# Side-chain changes in a minibinder against a DUF1572 protein

The starting design is a helical minibinder of 86 residues, with no reliably modelled position on its target, a DUF1572 domain-containing protein from the Bacteroidota/Chlorobiota group. All structures and binding effects here are computed rather than measured, and they may be mistaken.

Target sequence: MIPIPWSSGTPEAYLVGLSISKLKDDYLPRYERCLSELSDKDVWWREHETNNAVGNIILHICGNMRQWVISGVCGAADIRNRPEEFSARKSRSTAELKDLLRSTITEVCAHLERADPADFKRVRSIQSYSVTGLEALYHAVEHCSYHLGQVVYVTKLRTGKDLRFYNL

Starting binder sequence: SMSKIDKSIEKIINVLEFPFGTDPSLFDAEYRFEEIKESSLSDEEKKEKVKKLLKEVIEYIKEYYGEEYKPDLEKLEKKLKELELS

The two are predicted to dock like this:
Amino acid sequence: MIPIPWSSGTPEAYLVGLSISKLKDDYLPRYERCLSELSDKDVWWREHETNNAVGNIILHICGNMRQWVISGVCGAADIRNRPEEFSARKSRSTAELKDLLRSTITEVCAHLERADPADFKRVRSIQSYSVTGLEALYHAVEHCSYHLGQVVYVTKLRTGKDLRFYNL
Amino acid sequence: SMSKIDKSIEKIINVLEFPFGTDPSLFDAEYRFEEIKESSLSDEEKKEKVKKLLKEVIEYIKEYYGEEYKPDLEKLEKKLKELELS
Repeated sequence: MIPIPWSSGTPEAYLVGLSISKLKDDYLPRYERCLSELSDKDVWWREHETNNAVGNIILHICGNMRQWVISGVCGAADIRNRPEEFSARKSRSTAELKDLLRSTITEVCAHLERADPADFKRVRSIQSYSVTGLEALYHAVEHCSYHLGQVVYVTKLRTGKDLRFYNL
Repeated sequence: SMSKIDKSIEKIINVLEFPFGTDPSLFDAEYRFEEIKESSLSDEEKKEKVKKLLKEVIEYIKEYYGEEYKPDLEKLEKKLKELELS
């Protein structure tokens, strides 16, 4: 991956551009690789009742990005169904989860590409927090990255495979 | 329409998701709060489970998080006090 040049504009423009690159070109391919290795049964597997299955994690990161970026920063309607993120059990195939994740990240990045980076300094209310768009964007990116680590770990646990991300 | 206790749970979840969303223990707590909210338990049963779990979460945050998270911790402490008084 080629880093975004230091001369790409304001810090806001740089952060937005980096975020698009991370979501679309880093995290999404790695999530998709994990999902390609997991059966429909594996994506809903949990060792204990208190664990979160990969399927729930995918629904959760999609809901988070939609609420914090698409709605919270970019102003689109908030259609998040948070209860489903936690209650779902075998409700989606691996292919459906992969499609949902891809479409969500694609939509997030499209909104970010159209946004004026200077507007990200404006304070807004998201989930009863008064935050700038930059804080909300950073949250969504960090959250997506964190959960990727969980999905990678479970994928390796269930399949025993070396995912070879360094071959990207 | 959402009950008073369900609205309280939602506010707790928002605190856990935003400032603490990359803490694996607090992500587990977020899931437990969602289970209580979506359960068929009575409002009184929900309130008792929420108070117990929220006490555990508050103690965890006090032990593992520093001063920069004090406003978030205070939101949770205020919510616990409200539930104890109701």

Each variant is made from, and compared with, the best design so far, called the template. Changes are always in the binder.

## F18Y and D28E

What does changing F to Y at position 18 and D to E at position 28 do to binding?

Prediction: It strengthens binding, and a defined pose emerges. Y18, in the binder's first helix, rests against target W68, Y129, V131 and H139, a largely aromatic patch that plausibly suits a ring with a polar tip. E28, in the second helix, only grazes target T50. Neither change is tested alone, so the credit is shared, and both enter the template.

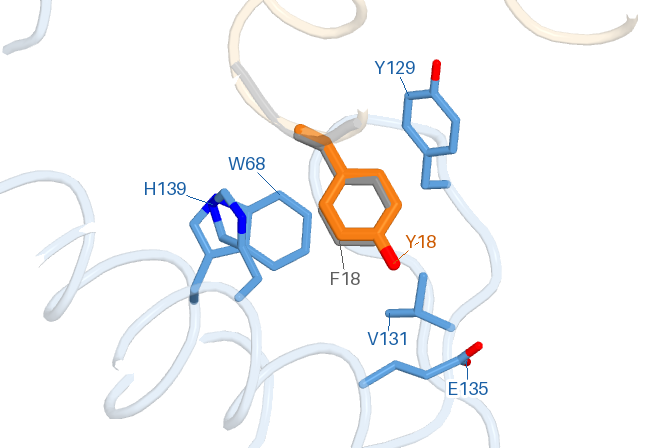
F18Y near target W68, Y129, V131, E135 and H139, with the old side chain in gray, the new one in orange and target residues in blue. Only one of the repeated predictions is pictured each time, with dashes for its possible hydrogen bonds; the text counts only contacts that most of the models share.

## D72N

Is D to N at position 72 tolerated without loss of affinity?

Prediction: No, affinity falls sharply and the pose becomes uncertain. In the template, D72 of the fourth helix hydrogen-bonds to target Y129. Asparagine is nearly the same size but neutral, which suggests that a charged acceptor matters here. D72 stays.

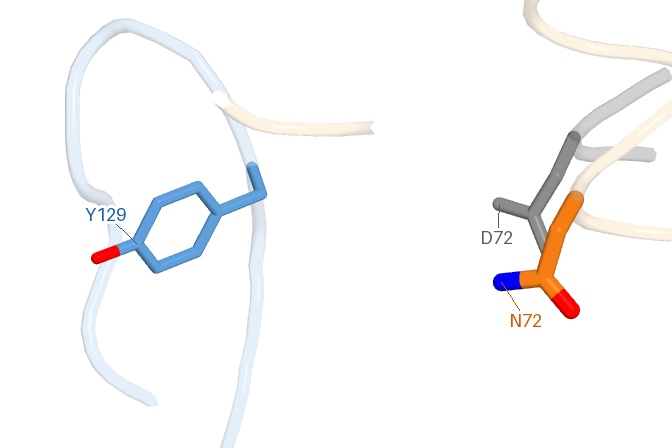
D72N beside target Y129.

## D23S and E38K

I only have budget for variants that improve binding. Does D to S at position 23 with E to K at position 38 qualify?

Prediction: It doesn't; binding goes far down, with no dependable pose. Binder D23, in a loop, only brushes target Y146, while E38 in the second helix lies against target P83. Removing one negative charge and reversing another may sit badly with this arginine-bearing target surface, though either change could be responsible. Neither is kept.

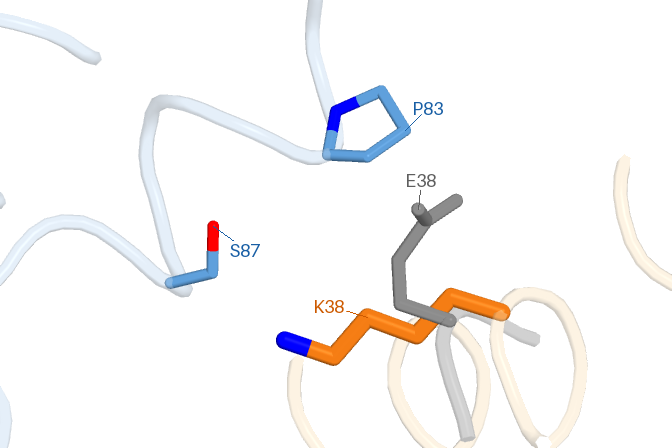
E38K with target P83 and S87.

## K75R

Would ordering K to R at position 75 give me a better binder than I have now?

Prediction: Yes, a better binder. K75, in the fourth helix, leans on target Y129. Arginine keeps that contact and adds a hydrogen bond to the backbone of target S128, probably because its broad guanidinium group reaches farther and offers more donors. R75 joins the template.

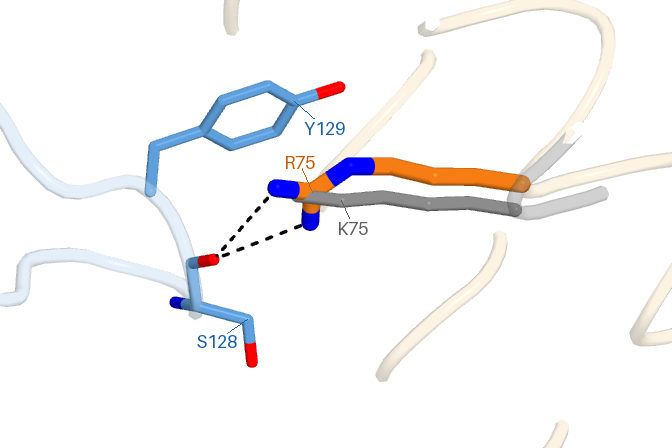
K75R with target S128 and Y129.

## E30S and E34R

What happens to binding with E to S at position 30 and E to R at position 34?

Prediction: It weakens greatly, and the binder has no clear placement. Both glutamates belong to the second helix, where E30 presses on target F86 and E34 on target P83 and F86. Serine may be too short to keep that packing, and arginine would bring positive charge near target R82. The template is unchanged.

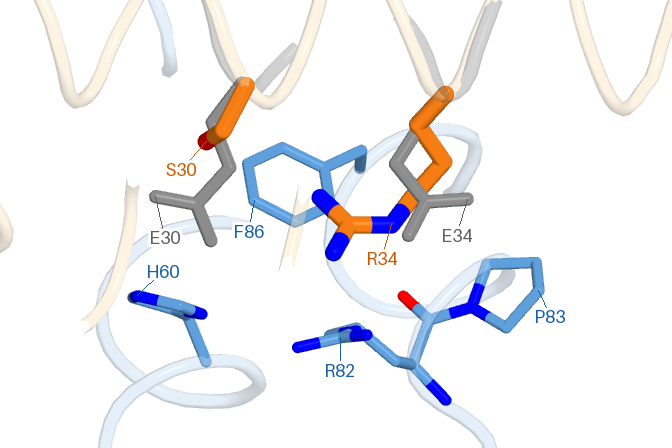
E34R and E30S laid onto the earlier design's pose, with target H60, R82, P83 and F86.

## F27H and E34D

Can the binder take F to H at position 27 and E to D at position 34 without losing affinity?

Prediction: No, much affinity is lost, along with a reliable pose. F27, in the second helix, nestles among target N52, I57, H60, F86 and H147. The smaller, more polar histidine probably fills this pocket poorly, and aspartate at 34 has less reach toward target P83 and F86. Both changes are dropped.

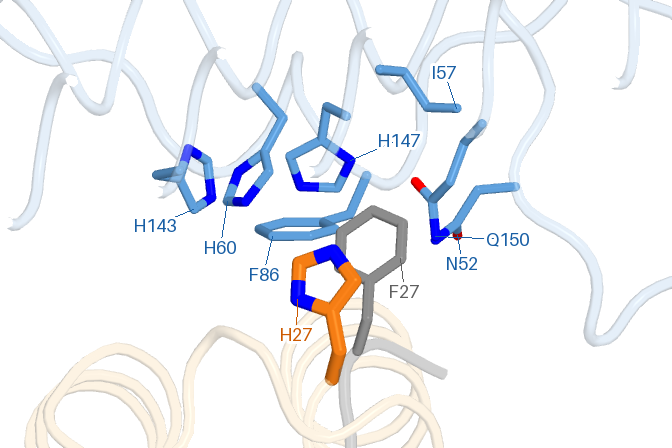
F27H among target N52, I57, H60, F86, H143, H147 and Q150.

## E34M and E38M

My budget covers only improvements. Does E to M at both positions 34 and 38 qualify?

Prediction: It qualifies; binding goes up. M34 keeps the glutamate's contacts with target P83 and F86 and also meets R82. M38 stays on target P83 and extends to S87. Flexible, nonpolar side chains seem a better cover for proline and phenylalanine rings than carboxylates do.

Elsewhere, binder E28 now packs against and hydrogen-bonds to target T50, and binder Y31 settles against target E49. The methionines are carried forward as a pair.

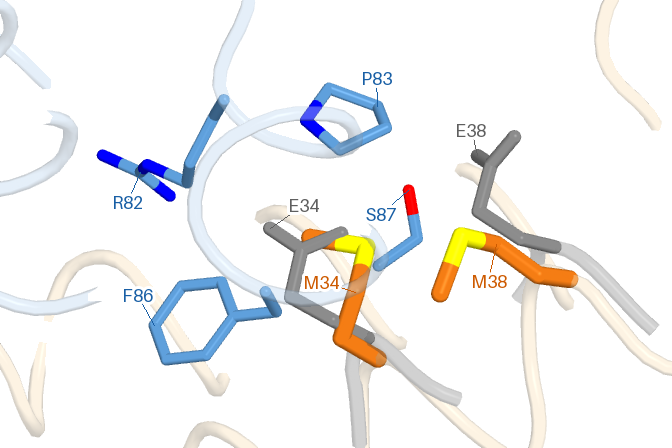
E34M and E38M with target R82, P83, F86 and S87.

## E10M

Would ordering E to M at position 10 get me a better binder?

Prediction: No, a much worse one. E10, in the first helix, hardly reaches target R82. Methionine does pack against it, and binder E30 gains a salt bridge to the same arginine. However, binder I13 loses contact with R82, and binder F27 slips off target I57 and F86. The local gain may come at the cost of seating F27, so E10 stays.

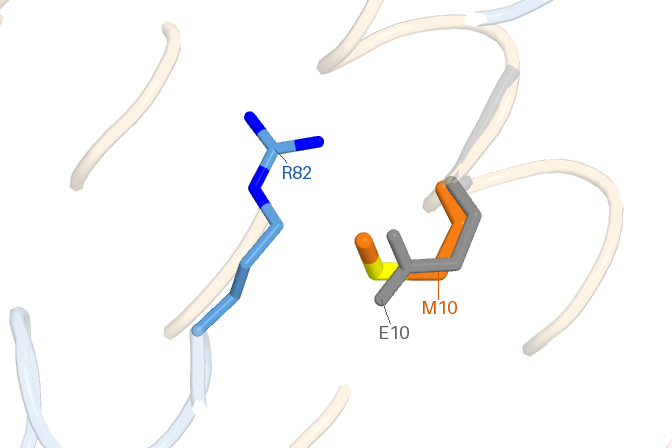
E10M beside target R82.

## P24V and D72E

What does P to V at position 24 with D to E at position 72 do to binding?

Prediction: It weakens binding severely and leaves the pose unresolved. Binder P24 lies on target Y146 at the start of the second helix, where proline's rigidity may help. Binder D72 both touches and hydrogen-bonds to target Y129. Glutamate keeps the charge but may overshoot, although its effect cannot be separated from the valine's. Neither is adopted.

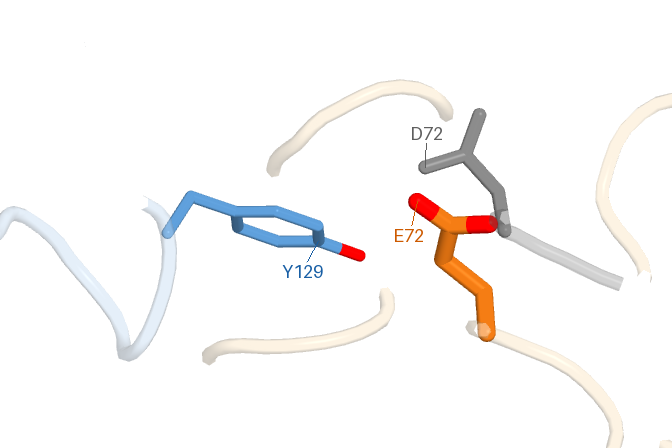
D72E beside target Y129.

## E10D and E28D

Is E to D at both positions 10 and 28 tolerated without loss of affinity?

Prediction: No, affinity drops steeply. D10 makes no lasting target contact, where E10 brushes R82. D28 only skims target T50, losing the glutamate's hydrogen bond, presumably for lack of reach.

Binder I13 and Y18 gain backbone hydrogen bonds to target R82 and Y129, respectively, and binder E30 pairs with R82. But binder P19 leaves Y129, and F27 again loses target I57 and F86. The template keeps both glutamates.

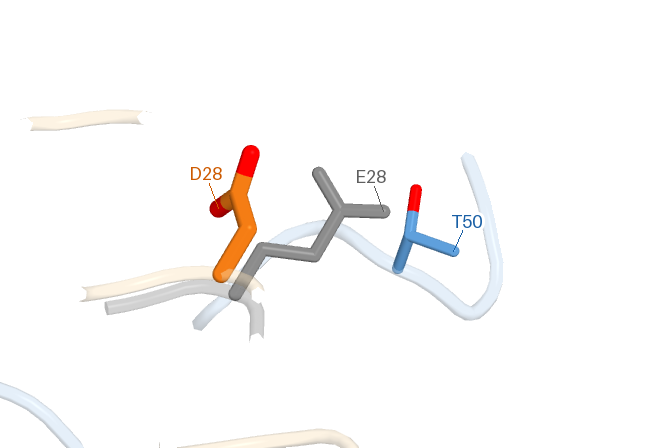
E28D beside target T50.

## Y18K and F27Y

If I can pay only for better binding, does Y to K at position 18 with F to Y at position 27 qualify?

Prediction: It doesn't; binding plunges and no convincing pose remains. Lysine removes the ring that lies against target W68, Y129, V131 and H139. Tyrosine at 27 adds a hydroxyl that may crowd the pocket around target I57, H60 and H147. Either could explain the loss, and both are discarded.

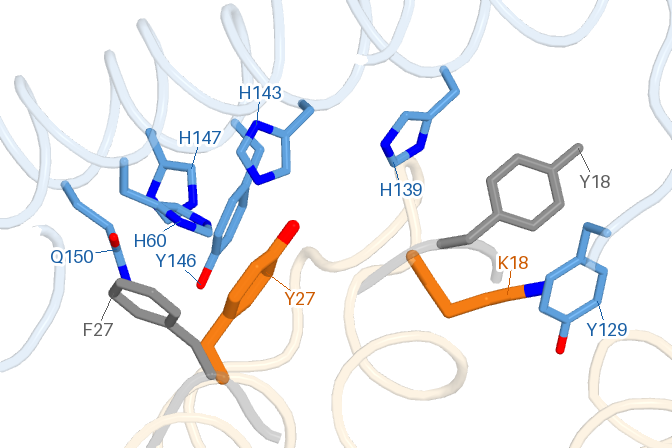
F27Y and Y18K laid onto the earlier design's pose, with target H60, Y129, H139, H143, Y146, H147 and Q150.

## E10H and E28L

Would ordering E to H at position 10 with E to L at position 28 improve on my current binder?

Prediction: No, it is a far worse binder, without a settled pose. Leucine cannot make E28's hydrogen bond to target T50, and histidine removes a negative charge near target R82. Every replacement tried for E10 has fared badly, hinting that glutamate matters more than its faint contact suggests. The template stands.

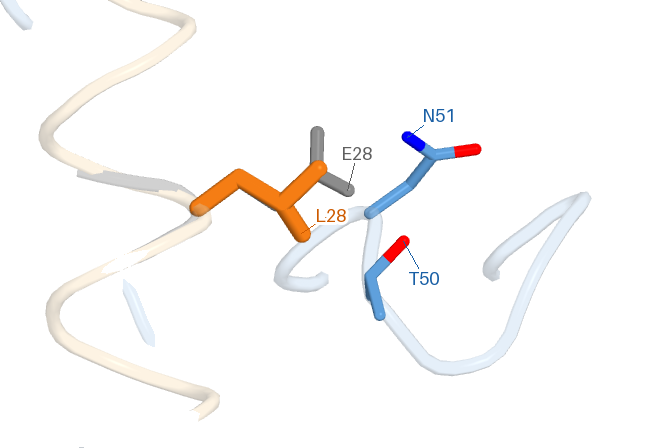
E28L laid onto the earlier design's pose, with target T50 and N51.

## I13G and Y31G

What does I to G at position 13 with Y to G at position 31 do to binding?

Prediction: It strengthens binding greatly. In the first helix, I13's packing against target R82 gives way to a hydrogen bond from the G13 backbone. In the second, Y31 hydrogen-bonds to target E49 and R89 and rests on E49, T50 and F86, whereas G31 just brushes target N52 and F86.

Binder E28 loses its hydrogen bond to target T50, but the backbones of binder E10 and F27 gain bonds to target R82 and N52, respectively, and F27 reaches target Q150. Removing bulk may let the helices sit closer, outweighing the lost contacts and glycine's usual cost to helix stability. Both glycines enter the template, their separate effects unknown.

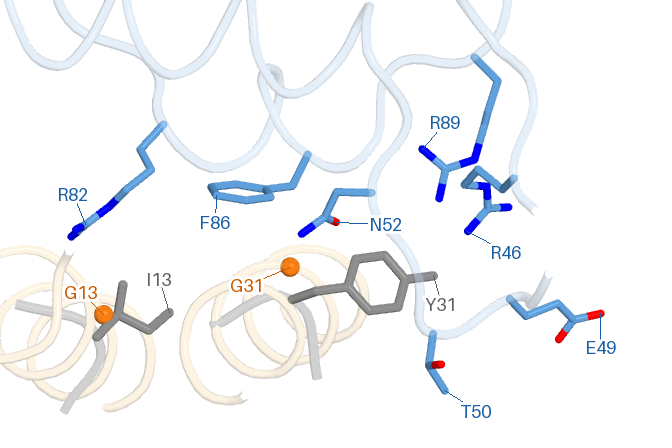
Y31G and I13G with target R46, E49, T50, N52, R82, F86 and R89.

## E17P and P19G

Does affinity survive E to P at position 17 with P to G at position 19?

Prediction: No, it falls heavily, and the placement becomes unreliable. Binder E17 forms salt bridges with target R80 and R82, hydrogen-bonds to N64 and Q127, and lies against H60. Proline cannot reproduce that network and may distort the first helix. Glycine removes the loop proline that rests on target Y129. Neither change is retained.

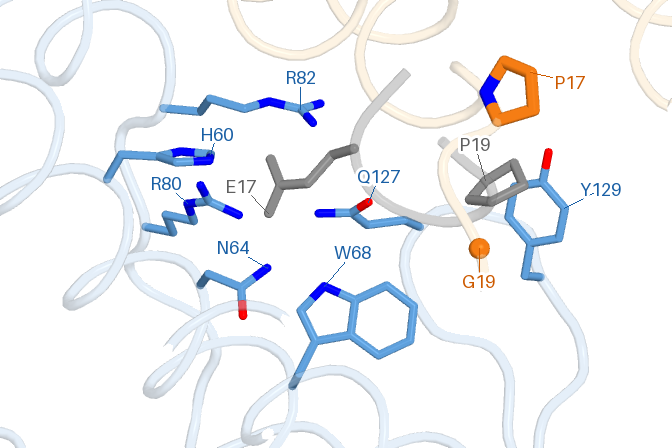
E17P and P19G laid onto the earlier design's pose, with target H60, N64, W68, R80, R82, Q127 and Y129.

## E35R and K79V

With money only for improvements, should I count E to R at position 35 with K to V at position 79?

Prediction: It qualifies; binding rises. E35, in the second helix, forms salt bridges with target R46 and R89. R35 puts a like charge near them, but hydrogen-bonds to target N52 and the backbones of T50 and F86, and lies against S87. Position 79, in the fourth helix, has no stable target contact before or after.

Binder E10 loses a backbone hydrogen bond and a salt bridge to target R82, and binder E28 leaves target N51. The new bonds may outweigh these costs, but the contacts do not settle it, and valine could act through the fold. Both changes are kept.

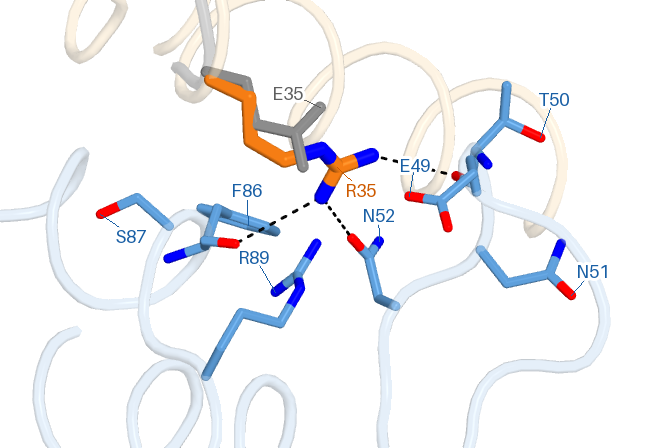
E35R with target E49, T50, N51, N52, F86, S87 and R89.

## What this target wants from a binder

The variant with R35 and V79 is the best overall, with a well-defined modelled interface and far better predicted binding than the start.

Final binder sequence: SMSKIDKSIEKIGNVLEYPFGTDPSLFEAEGRFMRIKMSSLSDEEKKEKVKKLLKEVIEYIKEYYGEEYKPDLERLEKVLKELELS

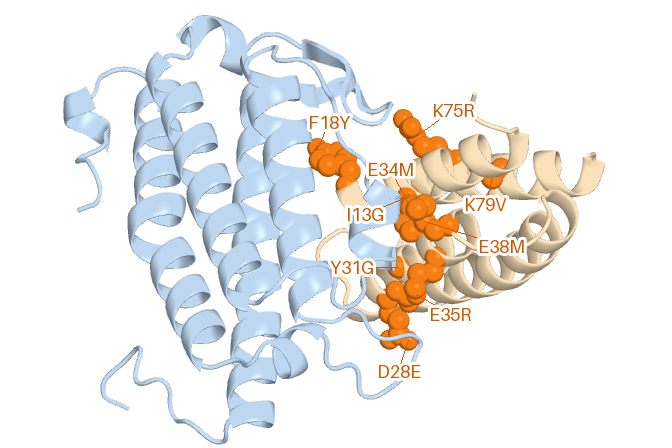
The final complex, with the target in pale blue, the binder in pale orange and side chains that differ from the start as orange spheres.

The predictions favor aromatic binder residues at two sites: Y18 against target W68, Y129, V131 and H139, and F27 in the pocket around target I57, H60, F86 and H147. They favor an acid at binder position 17, facing target R80 and R82, supported by binder E30 and N14 at R82. Target Y129 is best served by binder P19, D72 and R75.

Along the second helix, the models prefer methionines at 34 and 38 over target P83, glutamate at 28 beside target T50, and arginine at 35 reaching the target backbone. They also prefer glycines at 13 and 31, apparently to make room. Each of these preferences comes from paired changes.

The clearest things to avoid, by these predictions, are neutralizing binder D72 with asparagine and replacing binder E10 with methionine. Variants that replace or unseat F27, or remove Y18 or E17, also fare poorly, though other changes accompany those losses.